The target is a DUF600 domain-containing protein from Comamonadaceae.

Target sequence: MNQNEALIDLCKACVQDAKLTAQQGWQKLILIAEVTSASVKAFGYSYNQQGACQLVSPSLDFDMDKLRALQQIMQTENPNGRGWLKCLIRISRAGDVGADFEYDDPNRWNHTPDNYKQRMAEYAAMPV

Starting nanobody (VHH), numbered sequentially along the chain: QVQLVETGGGLVQPGGSLRLSCTASGFTFSDYEFNWVRQAPGKGLEWLSSISGSGGTILYADSVKGRFTISRDNAKNTLYLQMNSLQPDDTAVYFCAKIGFSGYRSLDLYWGQGTQVTVSS

Folding the sequences together gives this model.
């Protein structure tokens, strides 16, 4: 599997996931994922055509190994041998994707009971 | 605005050939890797091939090696897929995709609308 296959495979899984796409009329999905040696975690923000946000998690049958596969492939191709800790993935209904990867700060894009509404507003403004 | 427009699809007999084109606008075409991807009826997306911005690095999926040839004309902002020895299993919507990894800190993925290829007697 190469980087392109891994990216396409992951994005397809996201837009086919029953929980991530459950909001009627969704137009943009923001997925925050963290990959460590011990675990893969992901959480999402779904925006509809009116800008309403629902907090979403991947369904239980979502294949988290797709996130690890992307991370491992990107690490292999990185000249300094580093793998990212977290990513923020923006997916449109049309299938377009933008993503950012964090290598150093485990608290980037953190999601907490105290900050989730601020994150909802911040991510609403992000273009895909 | 990034725009990718696929053309060249159609109906072809088994064993036949088609050449797909993808015309790009809204960015510097030669800076980016491009990809061909297809989706067969009732199936998932399948990555087929990639070509680097310069054209110096080309990859193929095993399912199309030896039959399909990716190329690009940077002067015309156009990506090509030459498809030979087509079989019914090659029936799908074919998409070009711009996939980029910038500095290992970001990526993007943009799709065209697709062009239908049907291989049938």
């Amino acid at each position: 599997m190469n980087q392109n296959e891994a990216l396409i495979d992951l994005c397809k899984a996201c837009v086919q996931d029953a929980k991530l796409t459950a909001q009627q009329g969704w137009q943009k999905l923001i997925l925050i994922a963290e990959v460590t040696s011990a675990s893969v975690k992901a959480f999402g923000y779904s925006y509809n055509q009116q800008g309403a946000c629902q907090l979403v998690s991947p369904s239980l049958d979502f294949d988290m190994d797709k996130l690890r596969a992307l991370q491992q492939i990107m690490q292999t191709e990185n000249p300094n041998g580093r793998g990212w800790l977290k990513c923020l993935i923006r997916i449109s209904r049309a299938g377009d994707v933008g993503a950012d990867f964090e290598y150093d700060d485990p608290n980037r894009w953190n999601h907490t009971p105290d900050n989730y509404k601020q994150r909802m507003a911040e991510y609403a403004a992000m273009p895909v | 605005q990034v725009q990718l427009v696929e053309t060249g699809g159609g109906l072809v007999q088994p064993g036949g050939s088609l050449r797909l084109s993808c015309t790009a606008s809204g960015f510097t075409f030669s800076d980016y890797e491009f990809n061909w991807v297809r989706q067969a009826p009732g199936k998932g997306l399948e990555w087929l091939s990639s070509i680097s911005g310069s054209g110096g690095t080309i990859l193929y999926a095993d399912s199309v090696k030896g039959r399909f040839t990716i190329s690009r004309d940077n002067a015309k902002n156009t990506l090509y897929l030459q498809m030979n020895s087509l079989q019914p299993d090659d029936t799908a919507v074919y998409f070009c995709a711009k996939i980029g990894f910038s500095g290992y800190r970001s990526l993007d993925l943009y799709w065209g609308q697709g062009t239908q290829v049907t291989v049938s007697s």

All structures and outcomes here are computed predictions, not experimental measurements.

The first trial makes the change G100S in the binder's CDR3, and predicted binding improves. The starting design cannot be placed reliably on the target, and S100 makes no consistent contact, so contacts do not explain the gain. Serine may help by restricting a loop that glycine leaves flexible. This variant becomes the reference, the best design so far, on which further changes are made.

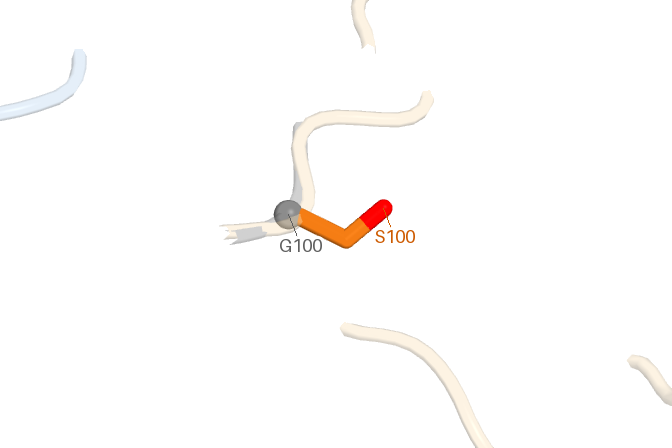
G100S, with no target residue near enough to draw; close-ups show the old side chain in gray, the new one in orange and target residues in blue. Each close-up shows one of several predicted models, with close polar atoms joined by dashes; the discussion ignores those that don't recur across predictions.

Relative to the reference, F101N in CDR3 is predicted to favor complex formation. The phenylalanine rests against the target's helical residues Q3 and M74, whereas asparagine hydrogen-bonds to Q3. Binder Y104 now reaches M74 and binder L107 reaches Q3, which suggests that removing the ring lets its neighbors settle in. F101N is carried forward.

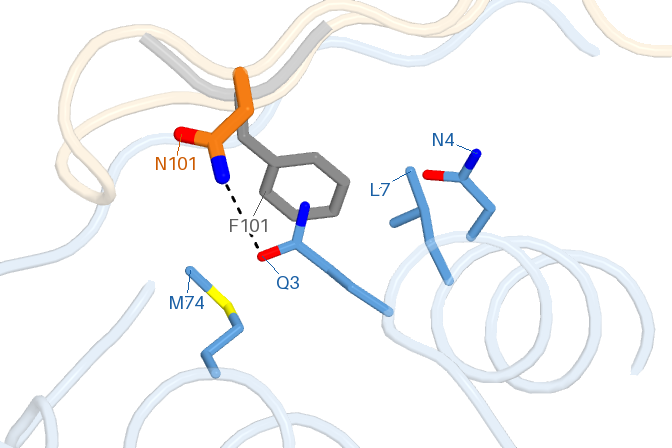
F101N beside target Q3, N4, L7 and M74.

In silico, Y104T in CDR3 should lower affinity sharply. The tyrosine lies against target M74, E77, N78 and P79, where a helix runs into a loop, and hydrogen-bonds to the E77 backbone. Threonine keeps the backbone hydrogen bond to target Y103 and touches that residue, but appears too short to reach the rest. Y104 stays.

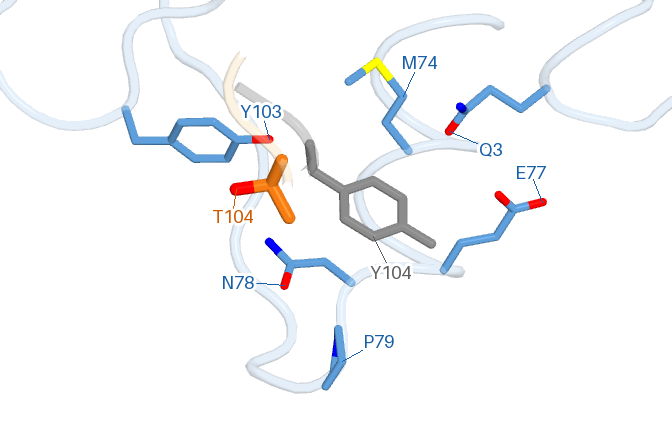
Y104T with target M74, E77, N78, P79 and Y103.

With S106G built into CDR3, the binder is expected to be a much looser partner. S106 only grazes A99, D100 and F101 on a target strand, yet the glycine variant has no dependable binding mode. Added flexibility may unsettle the flanking binder residues, R105 and L107, whose backbones pair with that strand. The change is dropped.

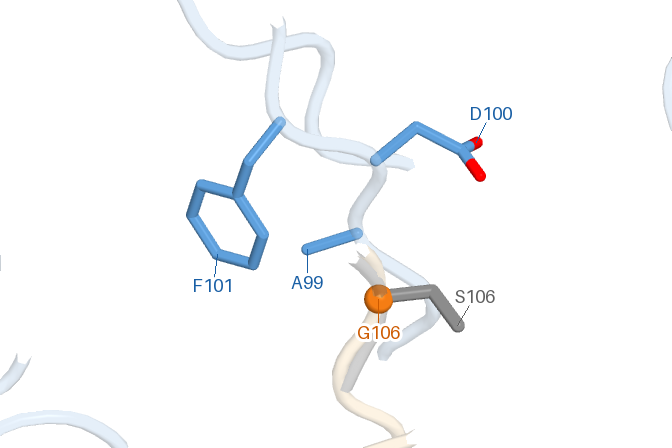
S106G next to target A99, D100 and F101.

Set against the reference, L107Y in CDR3 underperforms by a wide margin in predicted binding. Leucine fits against target Q3, L7, M74 and F101, and its backbone pairs with that of A99. Tyrosine keeps most of this and hydrogen-bonds to Q3, but loses M74, while binder N101 loses its own bond to Q3. The larger, more polar ring probably fits this mostly hydrophobic site poorly, and it is not kept.

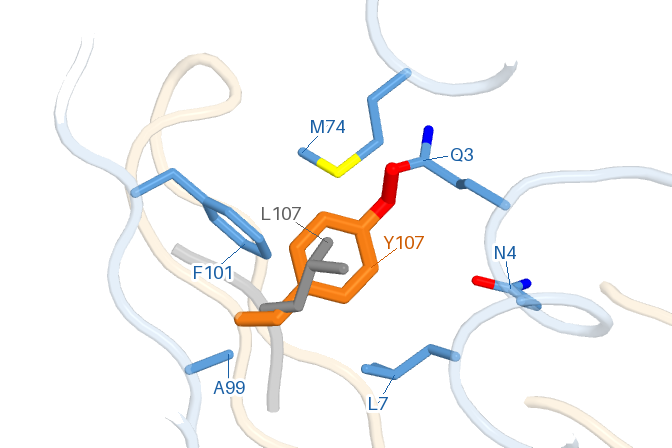
L107Y among target Q3, N4, L7, M74, A99 and F101.

In short, the prediction for L107V is much worse. Valine preserves the backbone pairing and still touches target L7 and F101, but not Q3 or M74, and binder I99 parts from target I8. Hydrophobic character alone seems insufficient without the reach of leucine, which stays.

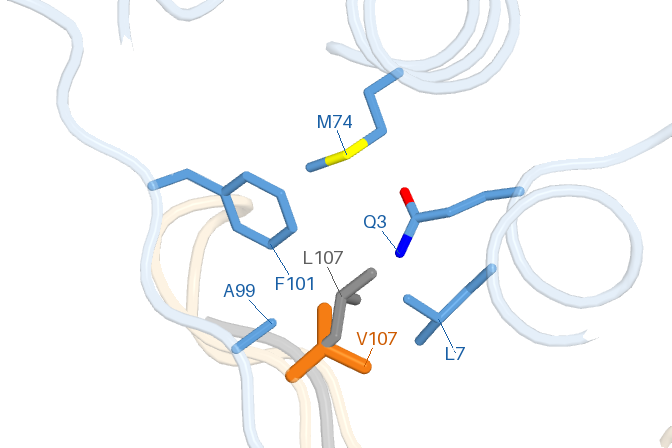
L107V with target Q3, L7, M74, A99 and F101.

Modelled binding with L107F worsens. Phenylalanine retains all of leucine's partners, which may be why it costs less than tyrosine or valine. Its bulk seems to disturb the surroundings, however: binder I99, N101 and Y104 lose their contacts with target I8, Q3 and M74, respectively. The reference is unchanged.

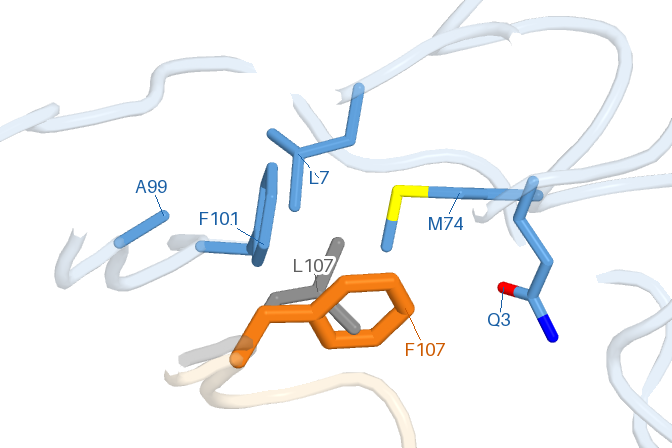
L107F beside target Q3, L7, M74, A99 and F101.

Compared with the reference, Y104D is predicted to strongly disfavor complex formation. Aspartate hydrogen-bonds to target N78 and keeps the backbone bond to target Y103, but gives up the ring's packing across M74, E77, N78 and P79. As with threonine, a small polar group apparently cannot replace a broad aromatic surface, so Y104 remains.

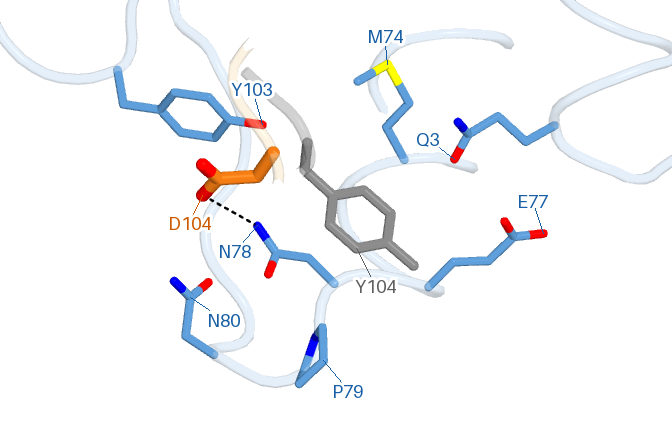
Y104D with target M74, E77, N78, P79, N80 and Y103.

By computation, D108I in CDR3 should reduce affinity. Aspartate only brushes target V97 and G98, and isoleucine only V97, while binder N101 loses its hydrogen bond to target Q3. D108 forms a salt bridge with target R90 in some other variants, so its charge may matter more than these light contacts suggest. It is retained.

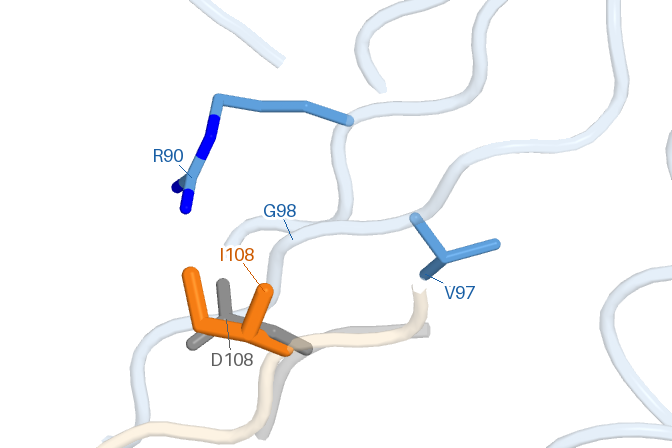
D108I near target R90, V97 and G98.

If Y110K is introduced at the end of CDR3, the target is expected to find the binder a looser partner. Lysine keeps tyrosine's contact with target D96, adds a salt bridge to it and hydrogen-bonds to the target's A94 backbone. Elsewhere, binder W111 and N101 lose hydrogen bonds to target G95 and Q3, and binder Y104 leaves target M74. These losses may outweigh the new charge pair, and the change is set aside.

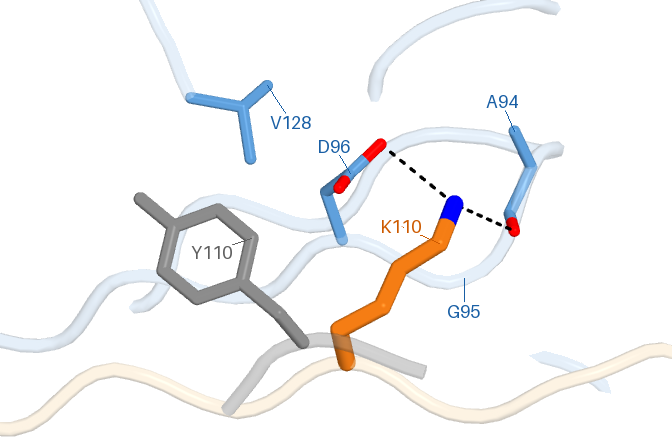
Y110K with target A94, G95, D96 and V128.

In predicted standing, S106D falls far below the reference. Serine's light touch on the target strand gives way to a complex that cannot be modelled with confidence. Repulsion from target D100 is possible, but since glycine also fares badly, the position may depend more generally on serine's size and backbone preferences. S106 stays.

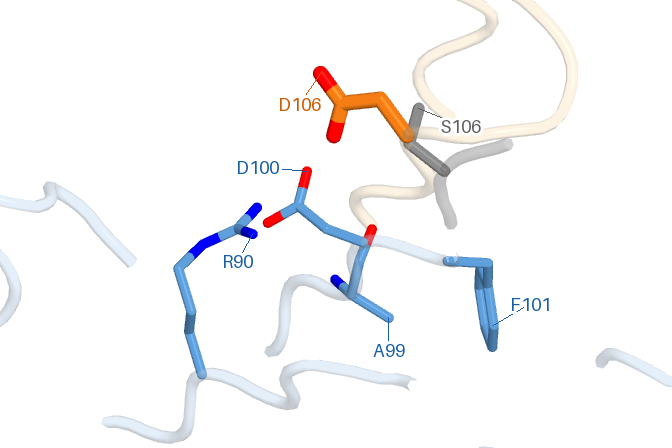
S106D near target R90, A99, D100 and F101.

Summed up briefly, the computed result for R105D in CDR3 is far worse. The arginine sits near a like charge, target R82, so an acid might look suitable. Aspartate keeps the backbone pairing with target F101, but loses the packing on target Y103. It also cannot form the salt bridge with target D104 that arginine makes in several variants, which may add to the cost. R105 is kept.

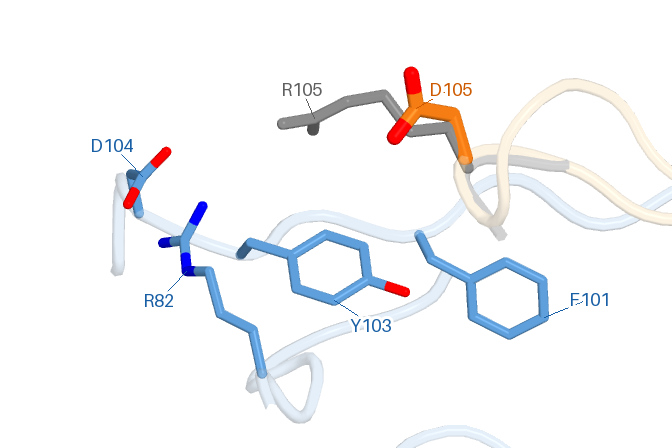
R105D with target R82, F101, Y103 and D104.

With I99T in CDR3, predicted binding improves. Isoleucine leans on N4 and I8 of a target helix; threonine gives up I8 but stays against N4 and hydrogen-bonds to it. Binder N35 and L59 gain contacts with target N4 and N2, and binder R105 bridges to target D104, although some contacts lapse, including binder N101's bond to target Q3. A hydroxyl plausibly suits the amide of N4 better than a hydrocarbon does. I99T joins G100S and F101N in the reference.

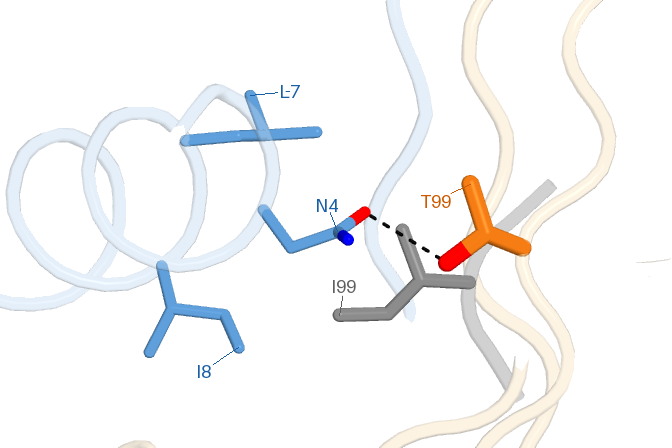
I99T beside target N4, L7 and I8.

Relative to this new reference, L107Y seems to disfavor complex formation in the model. Tyrosine hydrogen-bonds to target N4 but loses leucine's packing on target F101, and binder T99 and N35 no longer pack against N4. With T99's hydrogen bond also gone, the ring appears to compete for a polar partner already in use, much as it does for Q3 in the earlier trial. Leucine stays.

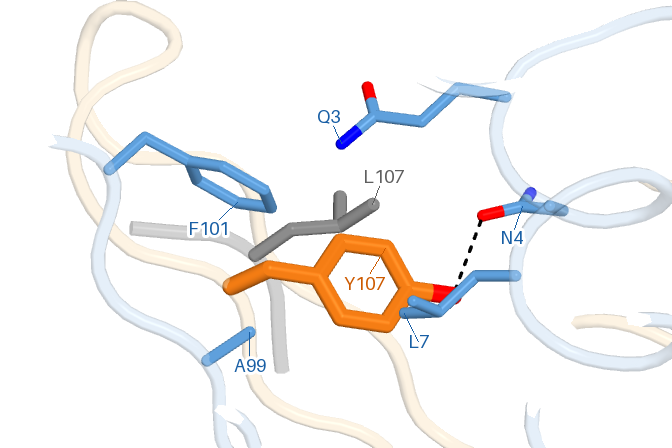
L107Y with target Q3, N4, L7, A99 and F101.

In silico, R105G should weaken affinity greatly. In the reference, arginine pairs with the backbone of target F101, lies against Y103 and forms a salt bridge with D104. With glycine, no reliable placement emerges, probably because the side-chain contacts vanish and the paired backbone becomes more mobile. The change is not kept.

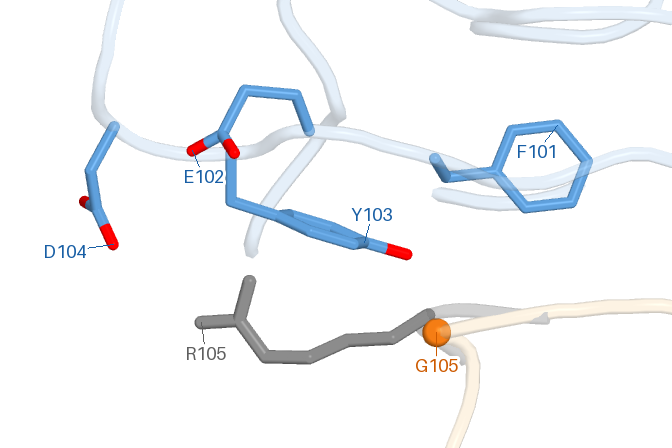
R105G next to target F101, E102, Y103 and D104.

Engineering in T99Q is expected to make the binder a far looser partner. Threonine touches and hydrogen-bonds to target N4, while the glutamine variant's position is too uncertain to assign contacts. Threonine and isoleucine are both shorter and branched at the β-carbon, so shape may matter here alongside polarity. T99 remains.

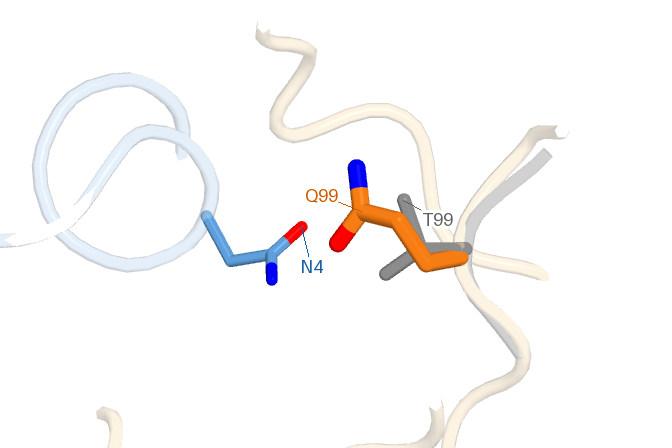
T99Q laid onto the earlier design's pose, with target N4.

The best design in the series carries I99T, G100S and F101N. It ranks far above the start, and its interface is predicted with moderate confidence.

Final sequence: QVQLVETGGGLVQPGGSLRLSCTASGFTFSDYEFNWVRQAPGKGLEWLSSISGSGGTILYADSVKGRFTISRDNAKNTLYLQMNSLQPDDTAVYFCAKTSNSGYRSLDLYWGQGTQVTVSS

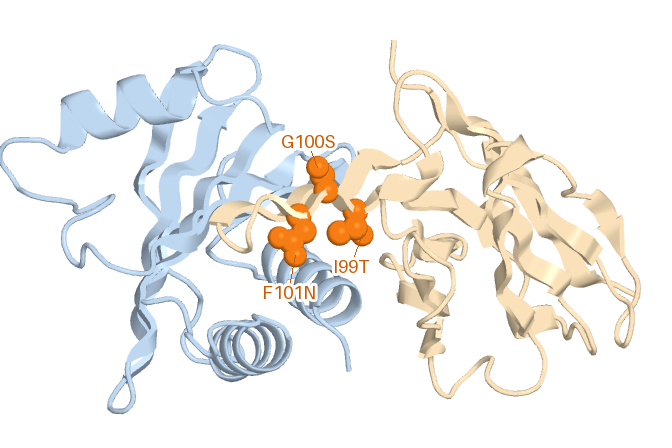
The whole final complex, with the target in pale blue, the binder in pale orange and side chains that differ from the start as orange spheres.

The predictions favor a binder whose CDR3 runs along the target's strand, with the backbones of R105, L107 and L109 pairing with target F101, A99 and V97. Among the side chains tried, they prefer tyrosine at 104 to cover target E77 to P79, arginine at 105 to reach target Y103 and D104, and leucine at 107 to fit against target Q3, L7 and F101. Serine at 106, aspartate at 108 near target R90, and tyrosine at 110 also outrank their replacements.

Toward the target's first helix, they favor compact polar residues at binder positions 99 to 101, with T99 joining CDR1 residues E33 and N35 in hydrogen-bonding to target N4. Binder W47, L59 and W111 add packing in the model, though no trial tests them.

The predictions disfavor glycine at 100, 105 or 106, acids at 104 to 106, aromatic rings or the shorter valine at 107, and glutamine at 99. They also argue against accepting a new hydrogen bond or salt bridge when it displaces existing contacts.